The starting design is an antibody Fv that sits across strand, loop and helix residues of its target, a PqqD family protein from Blautia.

Target sequence: MKIREGFVIREIGGEILGVATGGAAEDFHGMLVLNETAREIWNGLEAGKSEADILELIVERYDVEEETARKDMKHMIEKMKEAGILIP

Starting design: VH: EVHLLESGGNLVQPGGSLRLSCAASGFISSILGMSWVRQAPGKGLEWVSGVIIVDDRTDYADAVKGRFTITRDNSKNTLYLQMNSLRAEDTAIYYCAKQSYYLLSPYFDSWGQGTLVTVSS VL: DIQMTQSPSSLSASVGDRVTITCQASQDILTDLAWYQQKPGKAPELRIYDATRLQTGVPSRFSGSGSGTDFTFTISSLQPEDIATYYCQQSHRGTVTFGPGTKVDIK

Folding the sequences together gives this model.
């Protein structure tokens, strides 16, 4: 699974946003707001890393419990899939 | 911390017009969107209209489409609601609310005190 | 068009009681749900966002649960200052609908 083409990260007003650009902006009207660990998940998915590899990176780099990070990542992935941001 | 103050509520006859204002102050750089939410006397909350700040996308409840217009003045950090062709059922307290987001889901984490609009002969 | 219902429409409980309010969506909204408290004569105040997440500064006696279509708001030990009307609010795919509200009183 990968992030649909035309989506990029921007920092606006102290917030980290996943925004649609180009052709993706014509049919995506939502706004995705990210915290720092969600940003790492985004970067990992964009780079084609597996969920397991991304989870390992987050647990290694951040002071977060593995089970909490796993739940948050599954939650974010589910929302991105439902919104059409993340495609097979 | 964001503070919101509504004004412009008044008594108006059916078919009349009003313009509501919402002045935002405090940590306004954190505002990603704003909405108007109304509450008729003794009734529940009803979303009326909203704007997403980053791209000025606006949306309206069906009950007010074509009659109400939401606009924003970035230089004054002020949200407006122009209400035309007012009806008795538009009688309500109108709240201004700040939208925040968790992932894709907006929610309203700051509210003004409201301004009363009465539409009556 | 997503319709929201709440149960019960009103309730009375004693100080210290556990209070449970439910909210149902007409379709799957994942966790795109918030809960608000509105005290008499006051503006609404956010208590829960994303179905389960407690807003900063909100007492820990408040909690939320659920996903999909069925959601629950709980006050573990009702306090006198919790007299209010409680509203759920869905925000799935950028649409916004409030539930009809649940009035909570102390008996």
């Amino acid at each position: 699974m990968k992030i649909r083409e035309g989506f990029v990260i921007r920092e606006i007003g102290g917030e980290i946003l996943g925004v649609a650009t180009g052709g993706a902006a014509e049919d995506f009207h939502g706004m995705l707001v990210l915290n720092e660990t969600a940003r790492e998940i985004w970067n990992g998915l964009e780079a084609g890393k597996s969920e397991a590899d991304i989870l390992e990176l987050i647990v290694e780099r951040y002071d977060v419990e593995e089970e909490t990070a796993r739940k948050d990542m599954k939650h974010m992935i589910e929302k991105m899939k439902e919104a059409g941001i993340l495609i097979p | 911390e964001v503070h919101l103050l509504e004004s412009g509520g008044n008594l108006v006859q059916p078919g009349g017009s009003l313009r509501l204002s919402c002045a935002a102050s405090g940590f306004i750089s954190s505002i990603l969107g704003m909405s108007w939410v109304r509450q008729a006397p003794g009734k529940g909350l009803e979303w009326v209209s909203g704007v997403i700040i980053v791209d000025d996308r606006t949306d309206y409840a069906d009950a007010v489409k074509g009659r109400f217009t939401i606009t924003r003045d970035n230089s004054k950090n002020t949200l407006y609601l122009q209400m035309n062709s007012l009806r008795a059922e538009d009688t309500a307290i109108y709240y201004c609310a700040k939208q925040s987001y968790y992932l894709l889901s907006p929610y309203f984490d700051s509210w003004g005190q409201g301004t009363l609009v009465t539409v009556s002969s | 068009d997503i319709q929201m219902t709440q149960s019960p429409s009103s309730l009375s409980a004693s100080v210290g009681d556990r209070v449970t309010i439910t909210c149902q969506a007409s379709q799957d909204i994942l966790t795109d749900l918030a809960w608000y408290q509105q005290k008499p004569g006051k503006a609404p105040e956010l208590r829960i966002y994303d179905a389960t997440r407690l807003q900063t500064g909100v007492p820990s006696r408040f909690s939320g649960s659920g996903s999909g279509t069925d959601f629950t708001f709980t006050i573990s030990s009702l306090q006198p200052e919790d007299i209010a009307t409680y509203y759920c609010q869905q925000s799935h795919r950028g649409t916004v609908t409030f539930g009809p509200g649940t009035k909570v009183d102390i008996k």

Structures and effects on binding are all a prediction model's estimates, plausible perhaps, but never measured. Numbering runs sequentially along each chain, and binder residues are marked VH or VL.

CDR-H3 lies against the target's M31, L32 and V33 and reaches its helix at H75, M76 and K79. The other VH loops meet target I12, E15, H29 and M31, while VL makes largely polar contacts with D72, H75, K79 and E82. Each trial is compared with the parent sequence, the best design up to that point.

Trial 1 combines VH I52H and VH L104D. The isoleucine touches target M31, and the leucine nestles among F28, M31, L32, K79 and I85. The variant is predicted to bind far more weakly. The model cannot place it reliably. Burying a carboxylate among mostly nonpolar groups is probably costly, though the histidine may share the blame.

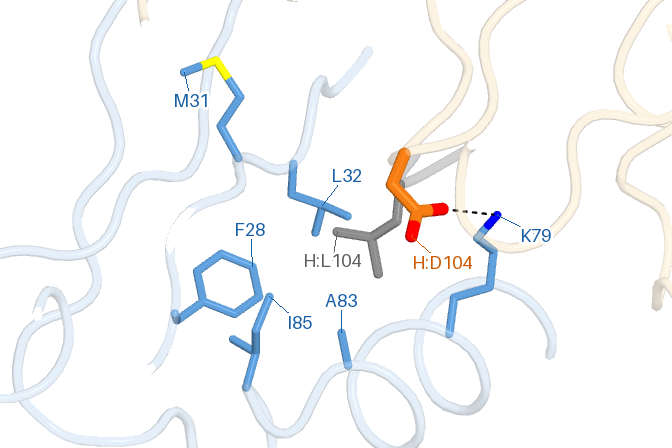
VH L104D near target F28, M31, L32, K79 and I85, with the old side chain gray, the new one orange and the target blue. Here and below, any dashes link polar atoms that lie close in one sampled model; a bond that most other predictions lack is treated as absent in the text.

In trial 2, VH R57V removes an arginine that hydrogen-bonds to the backbone of target H29. Predicted binding is reduced. Valine makes no lasting contact, although VL L30 now touches target K79. A short hydrocarbon side chain presumably lacks both the reach and the donor groups for that backbone.

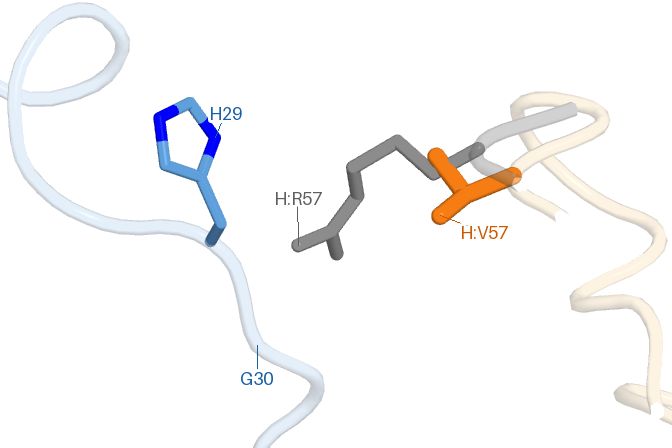
VH R57V beside target H29 and G30.

Trial 3, VH Y101D, replaces a ring resting against target M31 and V33. The result is a large predicted loss, with no dependable binding geometry. Aspartate probably covers these hydrophobic side chains poorly and is costly to strip of water.

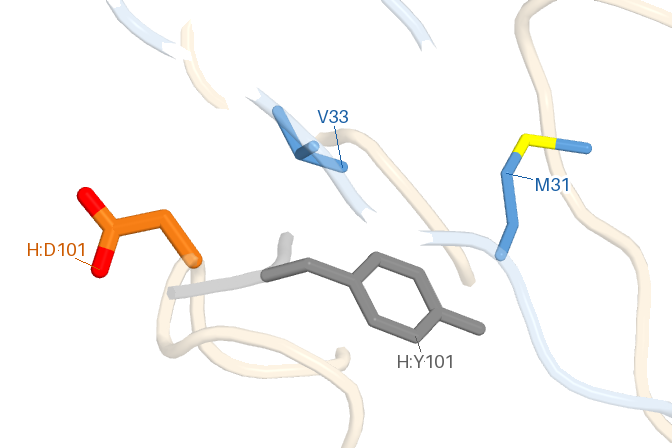
VH Y101D beside target M31 and V33.

Trial 4 pairs VH Y102Q with VL T31I, at two positions that touch target H75. The pair ranks far lower, and its placement is uncertain. Losing an aromatic neighbor of the histidine or a nearby hydroxyl could matter, but the effects cannot be separated.

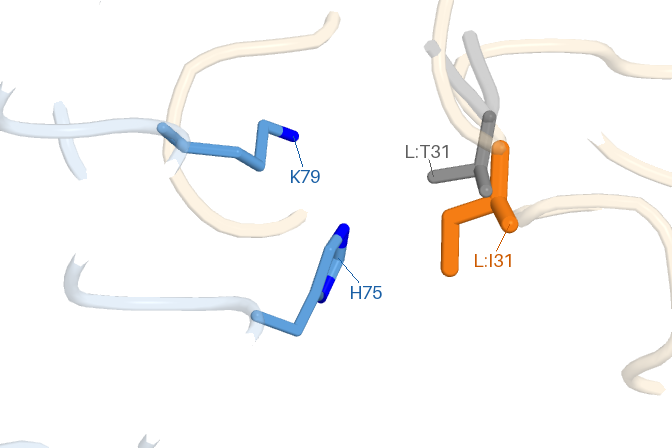
VL T31I beside target H75 and K79.

In trial 5, VH L32E changes a CDR-H1 leucine that lies against target E15 and M31. This is expected to be a much weaker binder. No reliable complex emerges, plausibly because the edit sets one negative charge beside another and takes nonpolar cover from the methionine.

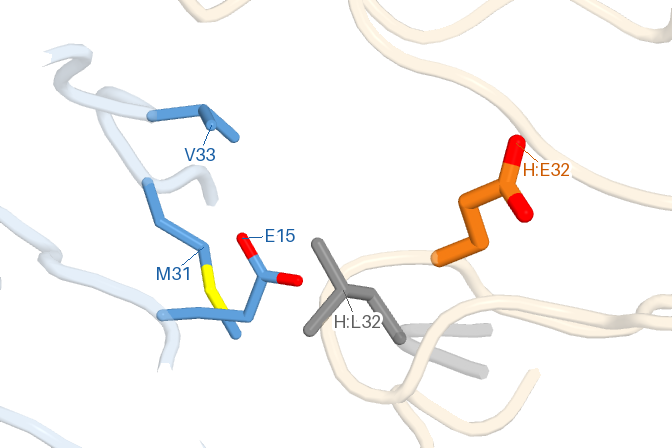
VH L32E near target E15, M31 and V33.

Trial 6 tries VH L32V at the same leucine, next to target E15 and M31. Binding is predicted to be weaker. Valine keeps both neighbors, so the contacts alone do not explain the loss; its shorter, branched shape may fit less snugly.

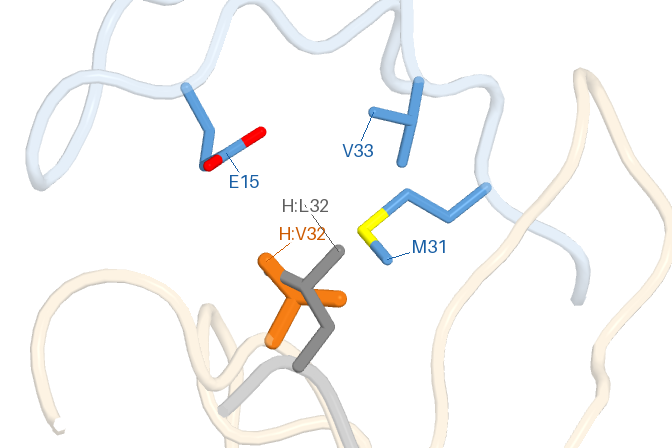
VH L32V near target E15, M31 and V33.

Trial 7 makes VH V54K and VH L103N. The valine touches target I12. The leucine fits between target L32, M76 and K79, while its backbone hydrogen-bonds to that of V33. Predicted binding falls sharply, and the model settles on no clear arrangement. Both edits put polar groups against nonpolar surface, so either could be responsible.

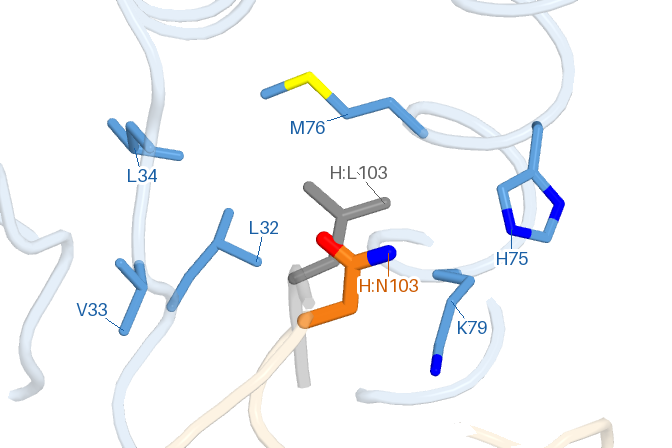
VH L103N among target L32, V33, M76 and K79.

In trial 8, VH L103Y alters the same leucine and VL R93K replaces an arginine that holds target E82 through a salt bridge and a backbone hydrogen bond. The variant ranks lower. Tyrosine retains the leucine's contacts and adds target H75, whereas lysine merely touches E82. VL L30 and VL H92 gain contacts with target E78 and E82, respectively. The lost polar bonds or crowding by the ring could explain the decline.

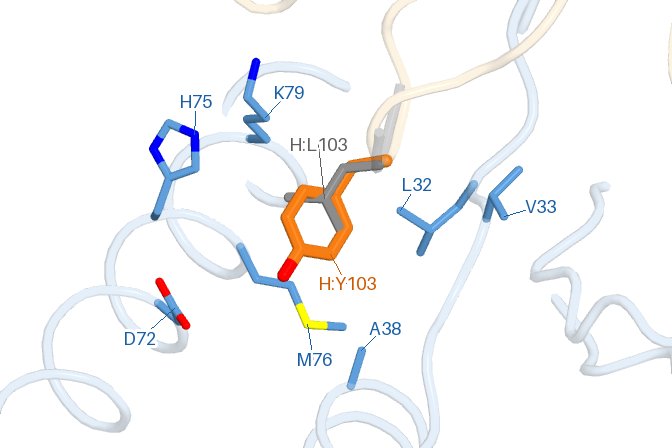
VH L103Y among target L32, V33, H75, M76 and K79.

Trial 9, VL L30I, changes a leucine that leans against target E82. Predicted binding is essentially unchanged, and the parent sequence stays. Isoleucine makes the same contact, suggesting that the exact branching matters little here.

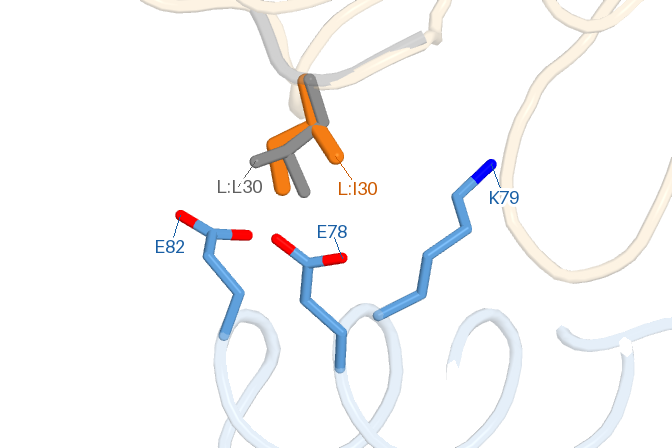
VL L30I near target E78, K79 and E82.

Trial 10 makes VH L103T alone, at the leucine between target L32, M76 and K79. A large loss is predicted, and the Fv has no well-defined position. Threonine could in principle keep the backbone bond to V33, so the likely problem is a side chain too small and polar for the pocket.

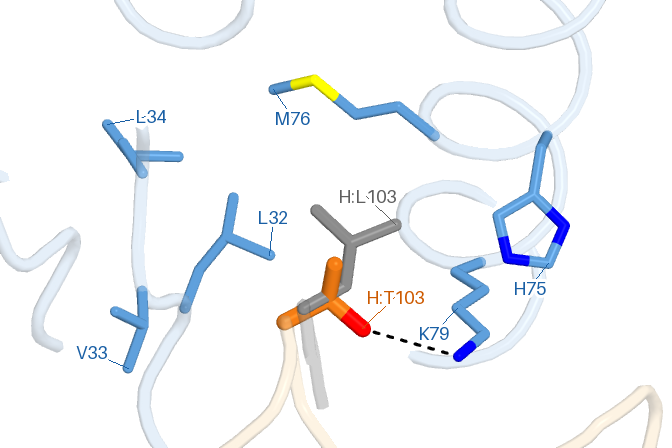
VH L103T among target L32, V33, M76 and K79.

In trial 11, VH L104F enlarges the residue set among target F28, M31, L32, K79 and I85. The design is predicted to bind more weakly. The ring reaches target M80 and A83 but leaves M31, while VL H92 comes against E82. Leucine may simply match the hollow better: additional neighbors need not mean a better fit.

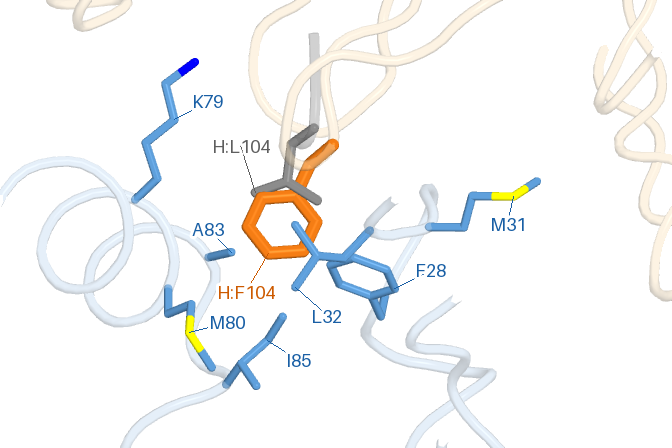
VH L104F among target F28, M31, L32, K79, M80, A83 and I85.

Trial 12, VH R57M, returns to the arginine bonded to the backbone of target H29. It ranks below the parent sequence. Methionine is long enough to touch H29 but cannot donate the hydrogen bond. Taken with the valine result, this suggests that arginine's polar tip matters beyond its reach.

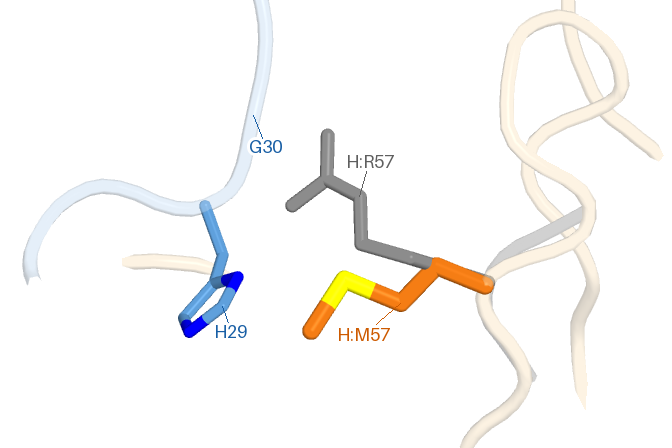
VH R57M beside target H29 and G30.

Trial 13 combines VH Q99R and VH P106L, at CDR-H3 positions with no persistent target contact. Predicted binding is improved, and both edits enter the parent sequence. Neither new residue engages the target, but others shift. The VH L103 backbone gains a hydrogen bond to target K79, VL T31 gains one to H75, and VH L104 meets G30. VH S105 loses its bond to K79, and VH L32 its contact with M31. A reshaped loop is a plausible cause, though neither edit can be credited alone.

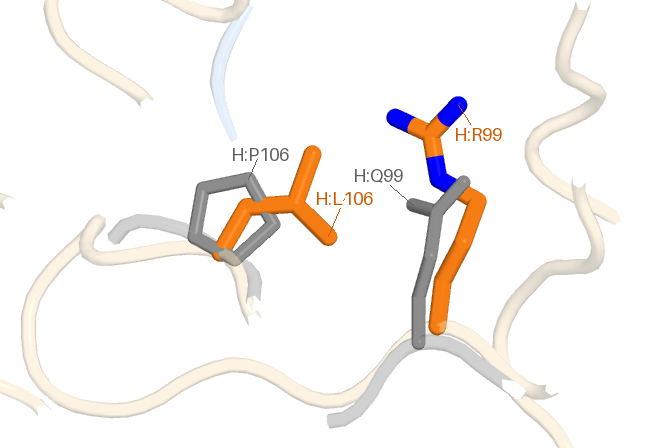
VH Q99R and VH P106L, with no target residue close enough to be drawn.

In trial 14, VL T31W replaces a threonine that now hydrogen-bonds to target H75 and K79. The variant is predicted to bind more tightly and becomes the parent sequence. Tryptophan lies against target H75, E78 and K79, while VH L103 loses its backbone bond to K79 and VH L104 leaves M31. The broad indole probably covers enough of the histidine ring and the neighboring side-chain stems to outweigh the lost bonds.

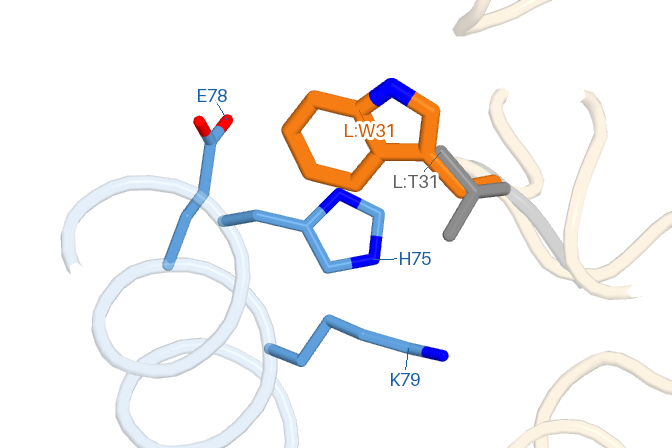
VL T31W beside target H75, E78 and K79.

Trial 15, VH S29T, adds a methyl group to a serine that only grazes target G13. It brings a predicted gain and is carried forward. Threonine itself has no sustained contact, but nearby VH I31 now meets target I12 and E15, while VH R57 lies less closely against H29. The effect may be indirect, through a repositioned CDR-H1.

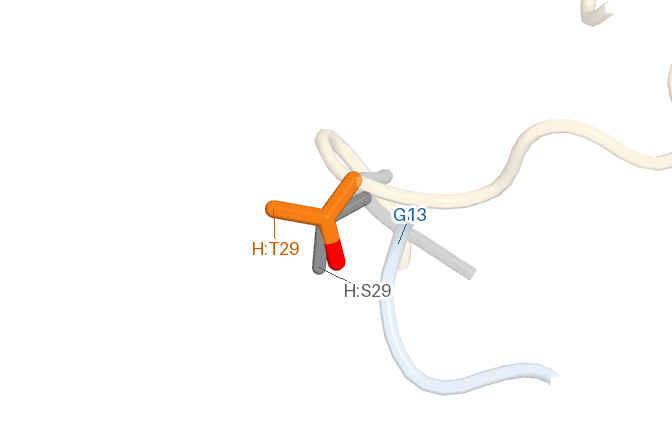
VH S29T near target G13.

Trial 16 joins VH L32M, at a leucine now touching target E15, M31 and V33, with VH L103R, at the leucine between target L32, M76 and K79. The variant is expected to be a far weaker binder, and no trustworthy placement is found. Arginine would bring positive charge into a largely nonpolar pocket beside K79, a likely penalty, although the methionine may contribute.

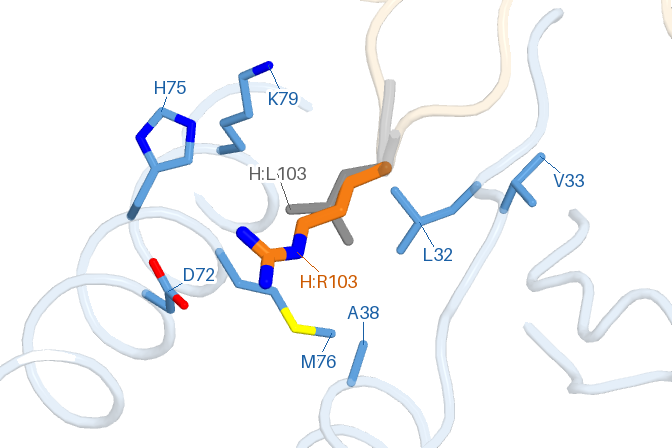
VH L103R among target L32, V33, M76 and K79.

The best design overall comes from trial 15 and carries VH S29T, VH Q99R, VH P106L and VL T31W. It ranks far higher than the start, and its interface is modelled with confidence.

Final design: VH: EVHLLESGGNLVQPGGSLRLSCAASGFITSILGMSWVRQAPGKGLEWVSGVIIVDDRTDYADAVKGRFTITRDNSKNTLYLQMNSLRAEDTAIYYCAKRSYYLLSLYFDSWGQGTLVTVSS VL: DIQMTQSPSSLSASVGDRVTITCQASQDILWDLAWYQQKPGKAPELRIYDATRLQTGVPSRFSGSGSGTDFTFTISSLQPEDIATYYCQQSHRGTVTFGPGTKVDIK

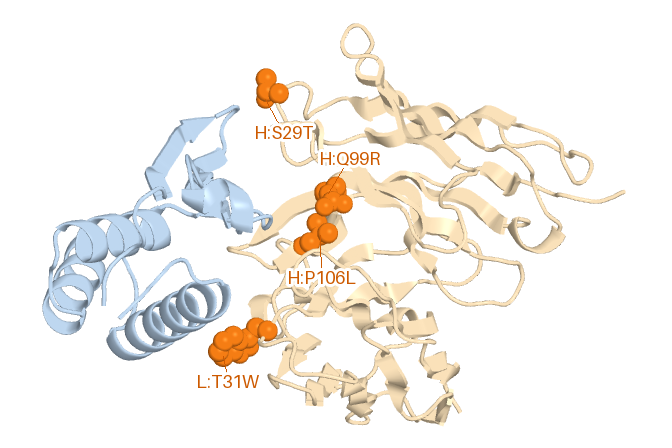
The final complex, with the target pale blue, the binder pale orange and the changed side chains as orange spheres.

For this target, the predictions favor a hydrophobic center with polar partners around it. VH L103 and VH L104 suit the surface formed by target F28, L32, M76 and K79, with the backbone of VH L103 paired to V33. VH Y101 and VH L32 cover target M31 and V33, and VH I31 and VH V54 supply nonpolar contact with I12. VH R57 provides a long hydrogen-bond donor for the target backbone at H29 and G30.

Along the helix, the predictions favor a broad aromatic at VL 31 and leucine or isoleucine at VL 30. Complementary charges persist there, though mostly untested: VL D32 and VL D50 meet target K79, VL R53 meets D72, and VL R93 meets E82. Loop positions that hardly touch the target are also worth varying. The models argue against charged or small polar side chains in the hydrophobic center, against shrinking VH L32 or enlarging VH L104, and against a nonpolar residue at VH 57.